The target is a 3-hydroxymyristoyl/3-hydroxydecanoyl-(acyl carrier protein) dehydratase from Marinilabiliaceae. The site spans a helix and neighboring strands and loops, mixing hydrophobic side chains with glutamates. No experiments lie behind what follows: structures and outcomes alike are computed.

Target sequence: MQWTIEELIPQRPPFVFVDKVMNFSEGSVTTSFEIKQDGTLVFDGFMQEAGLIENIAQSAAALEGCNAKSNNCKVKVGFIGSVKNLEISRSPKVGEILETQVNILTNAMGVNVAEGIVKSSDEIVAKCVLNIFLKED

Starting binder, a nanobody: QVQLQESGGGLVQAGGSLRLSCAASGSIFNIFLMGWYRQAPGKLRELVAAIRSDGSTSYADSVKGRFTISRDNAKNTVYLQMNSLKAEDTAVYYCNAFQLGYFSLLYYWGQGTQVTVSS

The two are predicted to dock like this:
């Protein structure tokens, strides 16, 4: 991938929950993230639920960043209006690598409905749907 | 800005019960997740229980069946009913809350409340 995560999303250390974009298209992105012992929201060797949601949210931001870079446009800012259909099967451990896919299911009137699916070792760990309100700029 | 106020901690005999409360105040729009963590001396902070705005819950294995988390959405208050308390439940209990933001969550911690279980 030709862009670093710092070029794609506004978040900065210590609050970065995506290491890199693996691939993307206009409506989809796949990201990777290694859970480290000293990571934010890693307690007692486990990534917390909020960290998984943050990983999905920042992956959605990265998709917007990729679209902006590819189209030579400004990056839009998105407010998360809701988290729905959240399912978490387990808290992943330090050393696991999260592979997260975000798919835009609907894009209408400045609202993205984004499905996020987090996998580790080809096993779904978490999924949810984000309603994201894009700010025009 | 969100402020979290914890109450209900104290000294209790083994086998007893306590109920912790945590009220969120301030800019409380879009608080998605509230919960309790605990930290005993010399130990790492660990999850105890969490509850989402839709009422769904998560529990640490060590407290399942003994502790119950609940939420009053109108008051943005979370409760932890702790029954059948054991010495190993002795810890500082911290409330936290996660608020929806711009491509991110905002998170807040309380100051902590001591729970001491004596035999």
């Amino acid at each position: 991938m030709q862009w670093t995560i710092e070029e794609l999303i506004p978040q900065r250390p210590p609050f970065v929950f995506v290491d890199k974009v693996m691939n993307f298209s206009e409506g989809s992105v796949t990201t990777s993230f290694e859970i480290k012992q000293d990571g934010t929201l890693v307690f007692d060797g486990f990534m917390q639920e909020a960290g998984l949601i943050e990983n999905i949210a920042q992956s959605a931001a990265a998709l917007e960043g990729c679209n902006a870079k590819s189209n030579n446009c400004k990056v839009k800012v998105g407010f998360i209006g809701s988290v729905k259909n959240l399912e978490i099967s387990r808290s992943p451990k330090v050393g696991e690598i999260l592979e997260t896919q975000v798919n835009i299911l609907t894009n209408a009137m400045g609202v993205n409905v984004a499905e996020g699916i987090v996998k580790s070792s080809d096993e779904i760990v978490a999924k949810c749907v984000l309603n994201i309100f894009l700010k025009e700029d | 800005q969100v402020q979290l106020q914890e109450s209900g901690g104290g000294l209790v005999q083994a086998g007893g019960s306590l109920r912790l409360s945590c009220a969120a105040s301030g800019s409380i729009f879009n608080i998605f997740l509230m919960g309790w963590y605990r930290q005993a001396p010399g130990k790492l902070r660990e999850l105890v229980a969490a509850i989402r705005s839709d009422g769904s819950t998560s529990y640490a294995d060590s407290v399942k069946g003994r502790f119950t988390i609940s939420r009053d959405n109108a008051k943005n208050t979370v409760y932890l009913q702790m029954n059948s308390l054991k010495a190993e439940d002795t810890a500082v209990y911290y409330c936290n809350a996660f608020q929806l933001g711009y491509f991110s969550l905002l998170y807040y911690w309380g100051q902590g409340t001591q729970v001491t279980v004596s035999s």

Numbering is sequential along each chain, not by an antibody scheme. Each candidate modifies the reference, meaning the best design so far.

The first candidate puts leucine in place of Phe32, which touches target Ile53, Val83 and Leu86, and tryptophan in place of CDR3's Phe103, which nestles among target Ala60, Ala61, Glu64, Val77, Gly78 and Ile132. Predicted affinity improves, making this the reference. Leu32 keeps only Val83, while Trp103 adds target Leu134 and a hydrogen bond to the backbone of target Lys76. The larger ring and its NH may explain the gain, though neither substitution is tested alone.

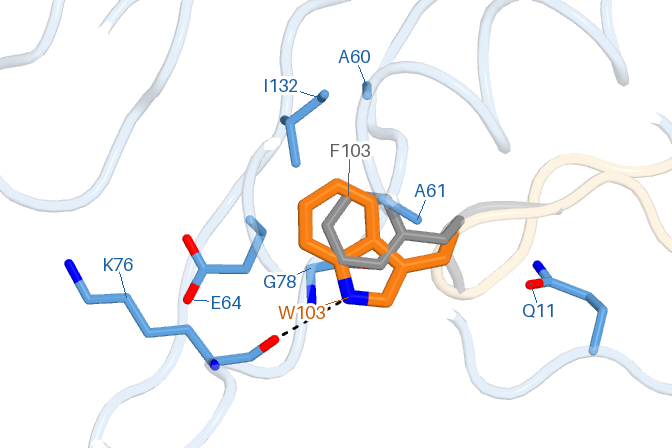
Tryptophan (orange) in place of Phe103 (gray), with target residues including Ala60, Glu64 and Lys76 in blue. Each close-up shows one of several predicted models, with close polar atoms joined by dashes; the description keeps to bonds found in a majority of the models.

Next comes phenylalanine in place of CDR2's Arg52, which forms a salt bridge with target Glu49 and rests on target Leu86. The model places it far below the reference, with no reliable bound arrangement. A neutral ring cannot pair with a carboxylate, which probably matters here.

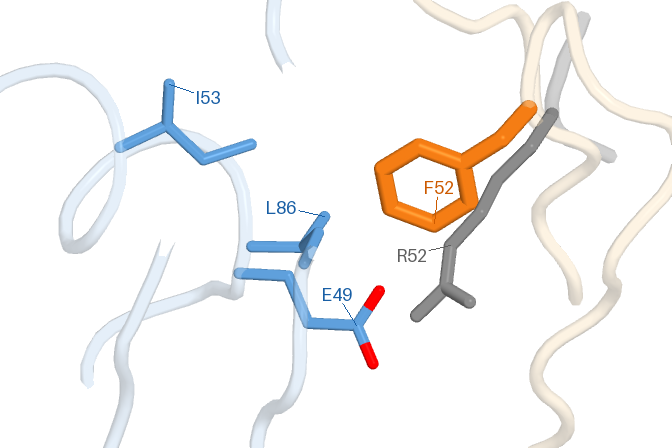
Phenylalanine in place of Arg52, with target Glu49, Ile53 and Leu86.

Another candidate restores phenylalanine in place of Trp103, giving up the ring that bonds to target Lys76, and puts lysine in place of Tyr107, which touches target Phe15 and Thr40. The pair is predicted to disfavor binding. Target contacts with Lys76, Leu134 and Thr40 disappear, as does the hydrogen bond from binder Tyr37 to target Gln48. This fits a preference for tryptophan, but the lysine may share the blame.

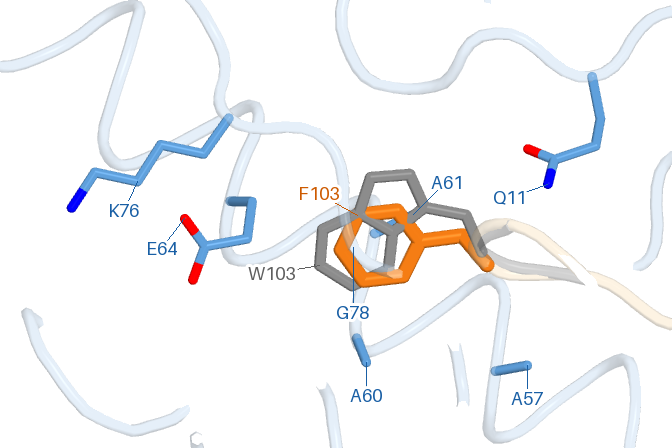
Phenylalanine in place of Trp103, with target Ala60, Glu64 and Lys76.

Lysine in place of Arg52, the partner of target Glu49, comes with asparagine in place of CDR3's Phe98, which lies against target Leu41 and Ala50. Predicted affinity falls sharply, and the binder's placement becomes uncertain. Lysine keeps the charge but lacks arginine's reach, while asparagine offers little hydrophobic surface; either could be responsible.

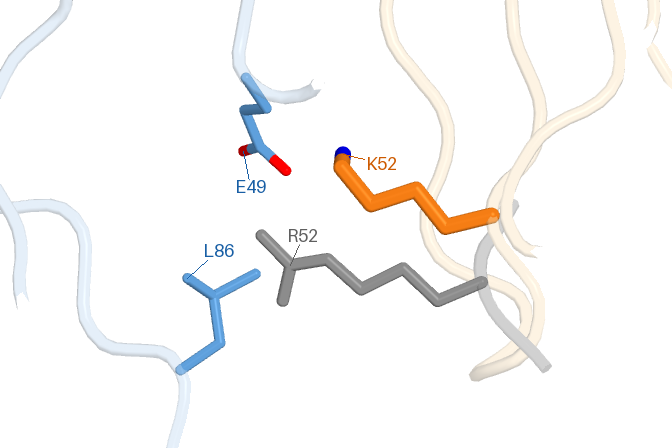
Lysine in place of Arg52, with target Glu49 and Leu86.

Within CDR3, tryptophan in place of Tyr102 alters a ring lying on target Val77 and Phe79. With it comes asparagine in place of Leu105, whose side chain meets target Ala50 and Ile53 and whose backbone bonds to target Glu54. The prediction lands far below the reference, without a convincing complex. Setting a polar amide against that hydrophobic patch is a plausible cost.

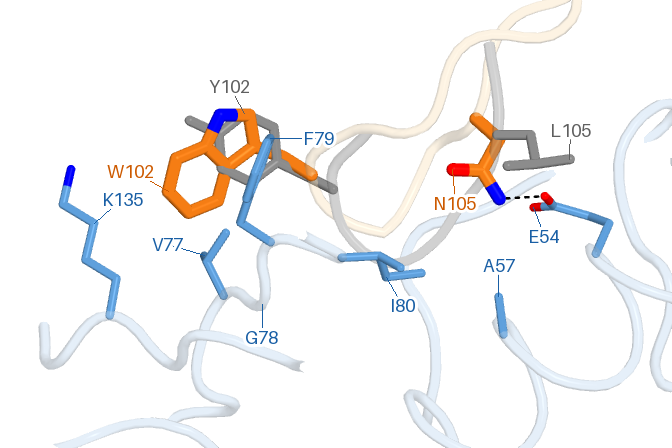
Tryptophan in place of Tyr102 and asparagine in place of Leu105, with target Glu54, Val77 and Phe79.

The next candidate has isoleucine in place of Leu100, which touches target Ile80 and Ser82, and leucine in place of Ser104, which hydrogen-bonds to target Glu54. Together they strongly disfavor modelled binding, and no dependable arrangement emerges. Leucine has no hydroxyl to offer the glutamate, and isoleucine's earlier branch may fit poorly.

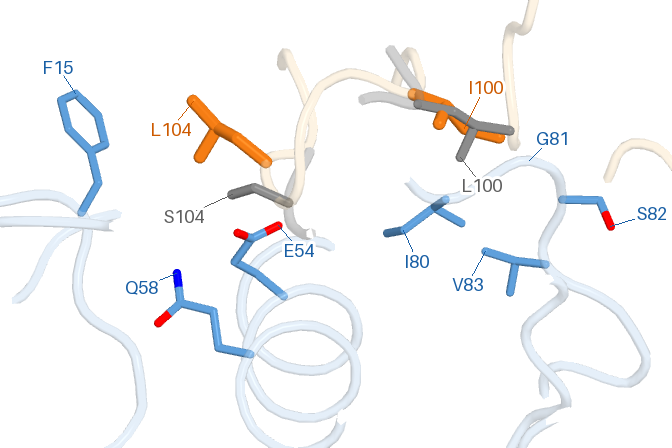
Isoleucine in place of Leu100 and leucine in place of Ser104, with target Glu54, Ile80 and Ser82.

In CDR1, serine goes in place of Phe29, which has no consistent target contact, and isoleucine in place of Leu33, which leans on target Glu49. Predicted affinity rises, and both carry forward. Ser29 stays clear of the target, Ile33 keeps Glu49, and binder Tyr107 picks up target Leu41. A subtle reseating is possible, but the contacts explain little.

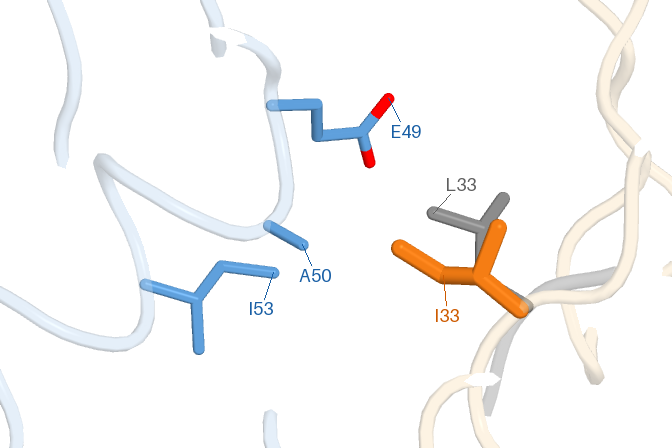
Isoleucine in place of Leu33, with target Glu49, Ala50 and Ile53.

Histidine in place of Phe98 changes only the ring against target Leu41 and Ala50. The model ranks it far below the reference. His98 touches the same two residues, so the likely problem is chemistry: a smaller, more polar ring is a poor partner for these nonpolar side chains.

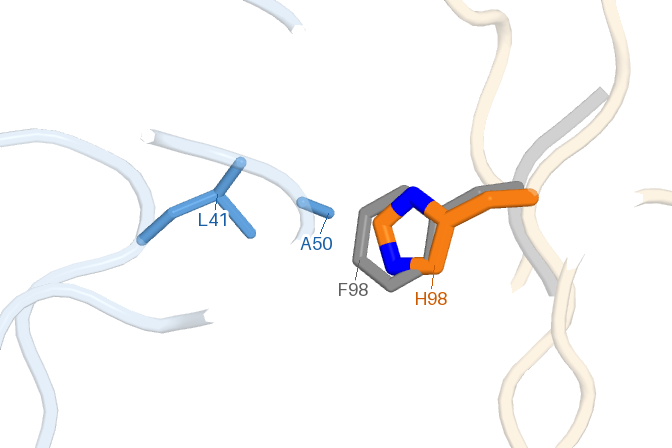
Histidine in place of Phe98, with target Leu41 and Ala50.

Glutamine in place of Leu100, which touches target Ile80, is paired with histidine in place of Tyr102, which covers target Val77 and Phe79. This is predicted to disfavor binding heavily, and the docking is unresolved. Both substitutions bring more polar groups to hydrophobic strand residues, probably at a cost.

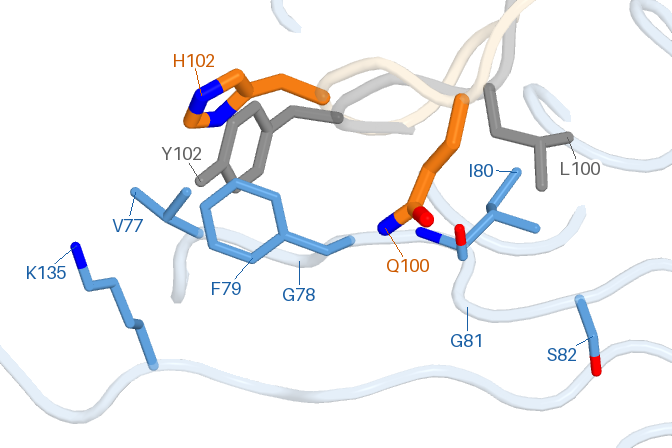
Glutamine in place of Leu100 and histidine in place of Tyr102, with target Val77, Phe79 and Ile80.

Alanine in place of CDR1's Asn30, which only grazes target Phe79, accompanies isoleucine in place of Ser104, the hydrogen-bond partner of target Glu54. Expected affinity drops steeply, with no trustworthy placement. Both candidates with a bulky hydrophobe at 104 have now fared badly, suggesting a need for something small or polar, though each carried another change.

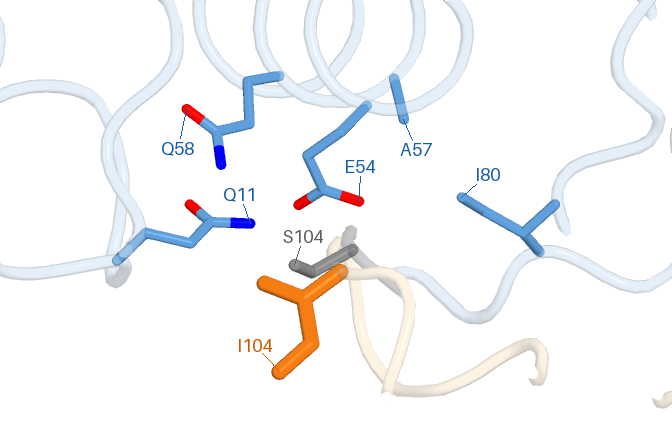
Isoleucine in place of Ser104, with target Gln11, Glu54 and Gln58.

Tryptophan in place of Tyr102, over target Val77 and Phe79, returns with glutamate in place of Tyr107, which touches target Phe15 and Leu41 and bonds to target Glu54. The prediction is about level with the reference, which stays. Trp102 adds target Gly78 and Lys135, while Glu107 loses the bond and only brushes Phe15 and Leu41. Binder Ser104 gains a bond to target Gln11, and Trp103 loses its bond to target Lys76. Gains and losses may cancel. Since Trp102 is tolerated here, Asn105 looks the likelier cause of the earlier drop.

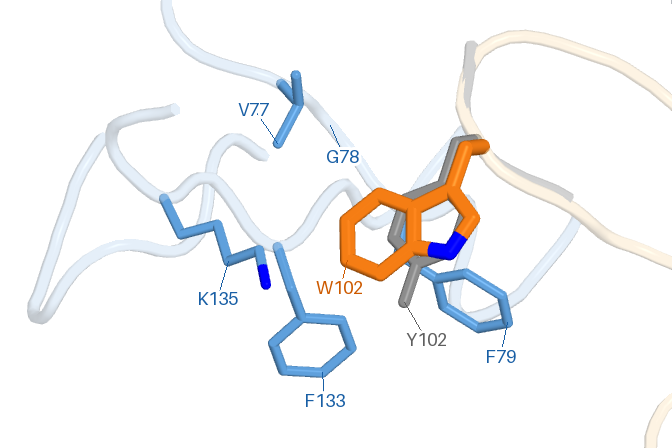
Tryptophan in place of Tyr102, with target Val77, Phe79 and Lys135.

Next are asparagine in place of CDR2's Ser58, which scarcely reaches target Glu49, and isoleucine in place of Leu106, which makes no lasting target contact. The pair favors predicted binding and becomes the reference. Asn58 hydrogen-bonds to Glu49, plausibly thanks to its longer side chain. Ile106 remains out of contact, though an indirect contribution is possible.

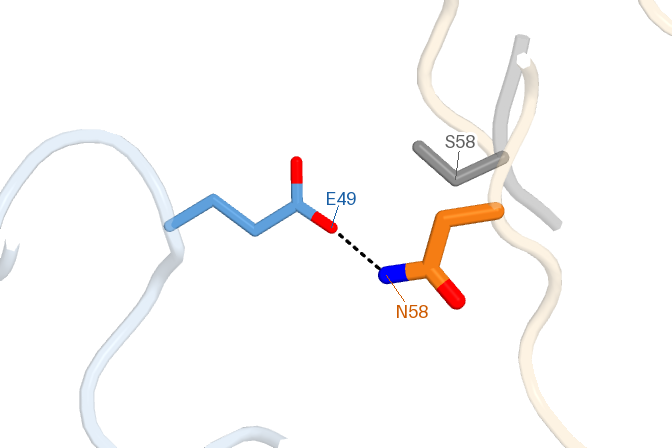
Asparagine in place of Ser58, with target Glu49.

Tyrosine in place of Gly101, whose backbone bonds to that of target Ile80, comes with phenylalanine in place of Tyr102, beside target Val77 and Phe79. Predicted affinity is badly compromised, and the complex is poorly defined. Position 102 loses only a hydroxyl, so suspicion falls on the ring at 101, which may obstruct the close approach of the backbones.

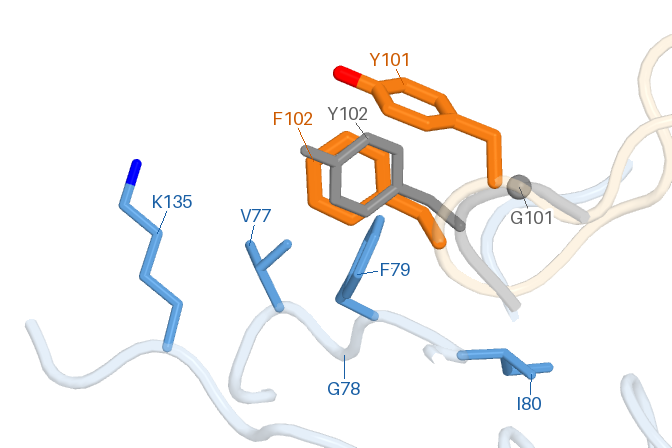
Tyrosine in place of Gly101 and phenylalanine in place of Tyr102, with target Val77, Phe79 and Ile80.

Glycine in place of Ser56 changes a CDR2 residue with no regular target contact. The model places it above the reference, so it is kept. Gly56 makes no steady contact either, but binder Arg45 now meets target Phe43, and binder Leu100 reaches target Val83. Glycine may ease the loop's turn, although the contacts cannot establish that.

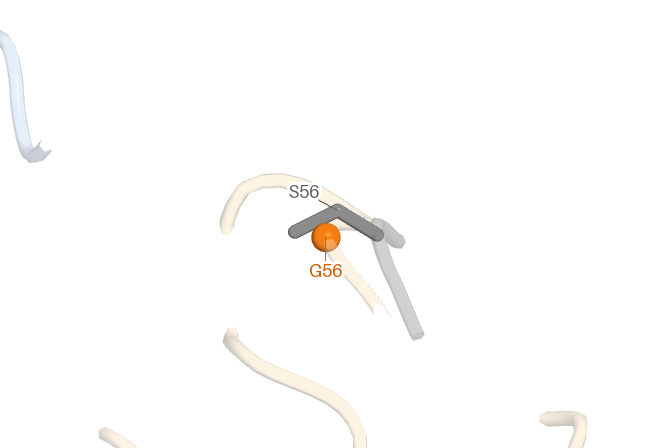
Glycine in place of Ser56, with no target residue near enough to draw.

Isoleucine in place of Leu100, now against target Ile80, Ser82 and Val83, is combined with phenylalanine in place of Tyr107, which touches target Phe15 and Leu41 and bonds to target Glu54. The pair strongly disfavors predicted binding. Ile100 keeps its neighbors, but Phe107 retains only Phe15. Binder Arg45 leaves target Phe43, while Ser104 gains a bond to target Gln11. The missing hydroxyl may hurt, yet Glu107 also lost that bond without a net penalty, so isoleucine's shape is suspect too.

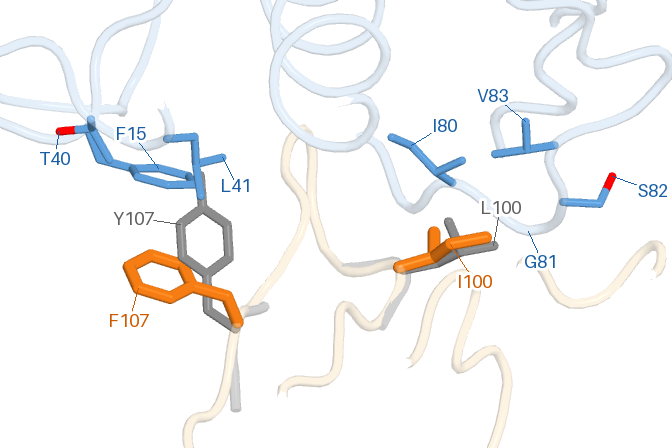
Isoleucine in place of Leu100 and phenylalanine in place of Tyr107, with target Phe15, Leu41 and Ile80.

The best design overall is therefore the reference that gained Gly56, alongside Ser29, Leu32, Ile33, Asn58, Trp103 and Ile106. It is predicted to bind far better than the start, with a confidently modelled interface.

Its sequence: QVQLQESGGGLVQAGGSLRLSCAASGSISNILIMGWYRQAPGKLRELVAAIRSDGGTNYADSVKGRFTISRDNAKNTVYLQMNSLKAEDTAVYYCNAFQLGYWSLIYYWGQGTQVTVSS

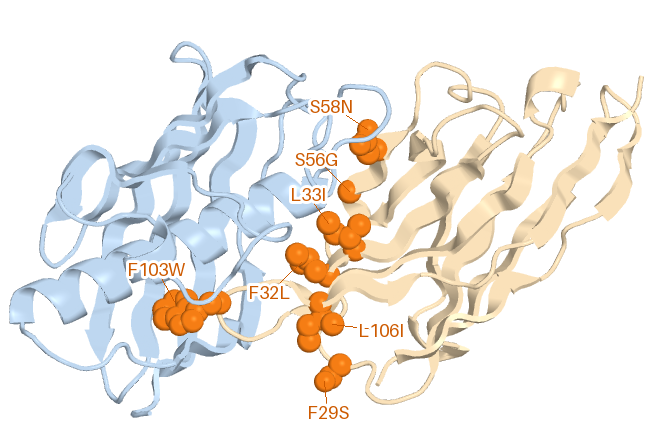
The final complex, with the target pale blue, the binder pale orange and side chains that differ from the start as orange spheres.

The predictions favor a binder anchored by CDR3: tryptophan at 103 for the pocket around target Ala60 and Ile132, phenylalanine at 98 against target Leu41 and Ala50, and leucines at 100 and 105 against target Ile80 and Ile53, respectively. They favor glycine at 101 for backbone pairing and a large aromatic at 102 over target Val77 and Phe79.

The target's glutamates appear to want polar partners: binder Ser104 and Tyr107 for Glu54, and Arg52 for Glu49. Binder Asn58 also lies against Glu49, though its hydrogen bond is absent from the final model. Nearby, glycine is preferred at 56.

The clearest things to avoid are histidine at 98 and phenylalanine at 52, each tested alone. Paired substitutions also caution against bulk at 101 or 104, polar side chains at 100 or 105, and even isoleucine at 100.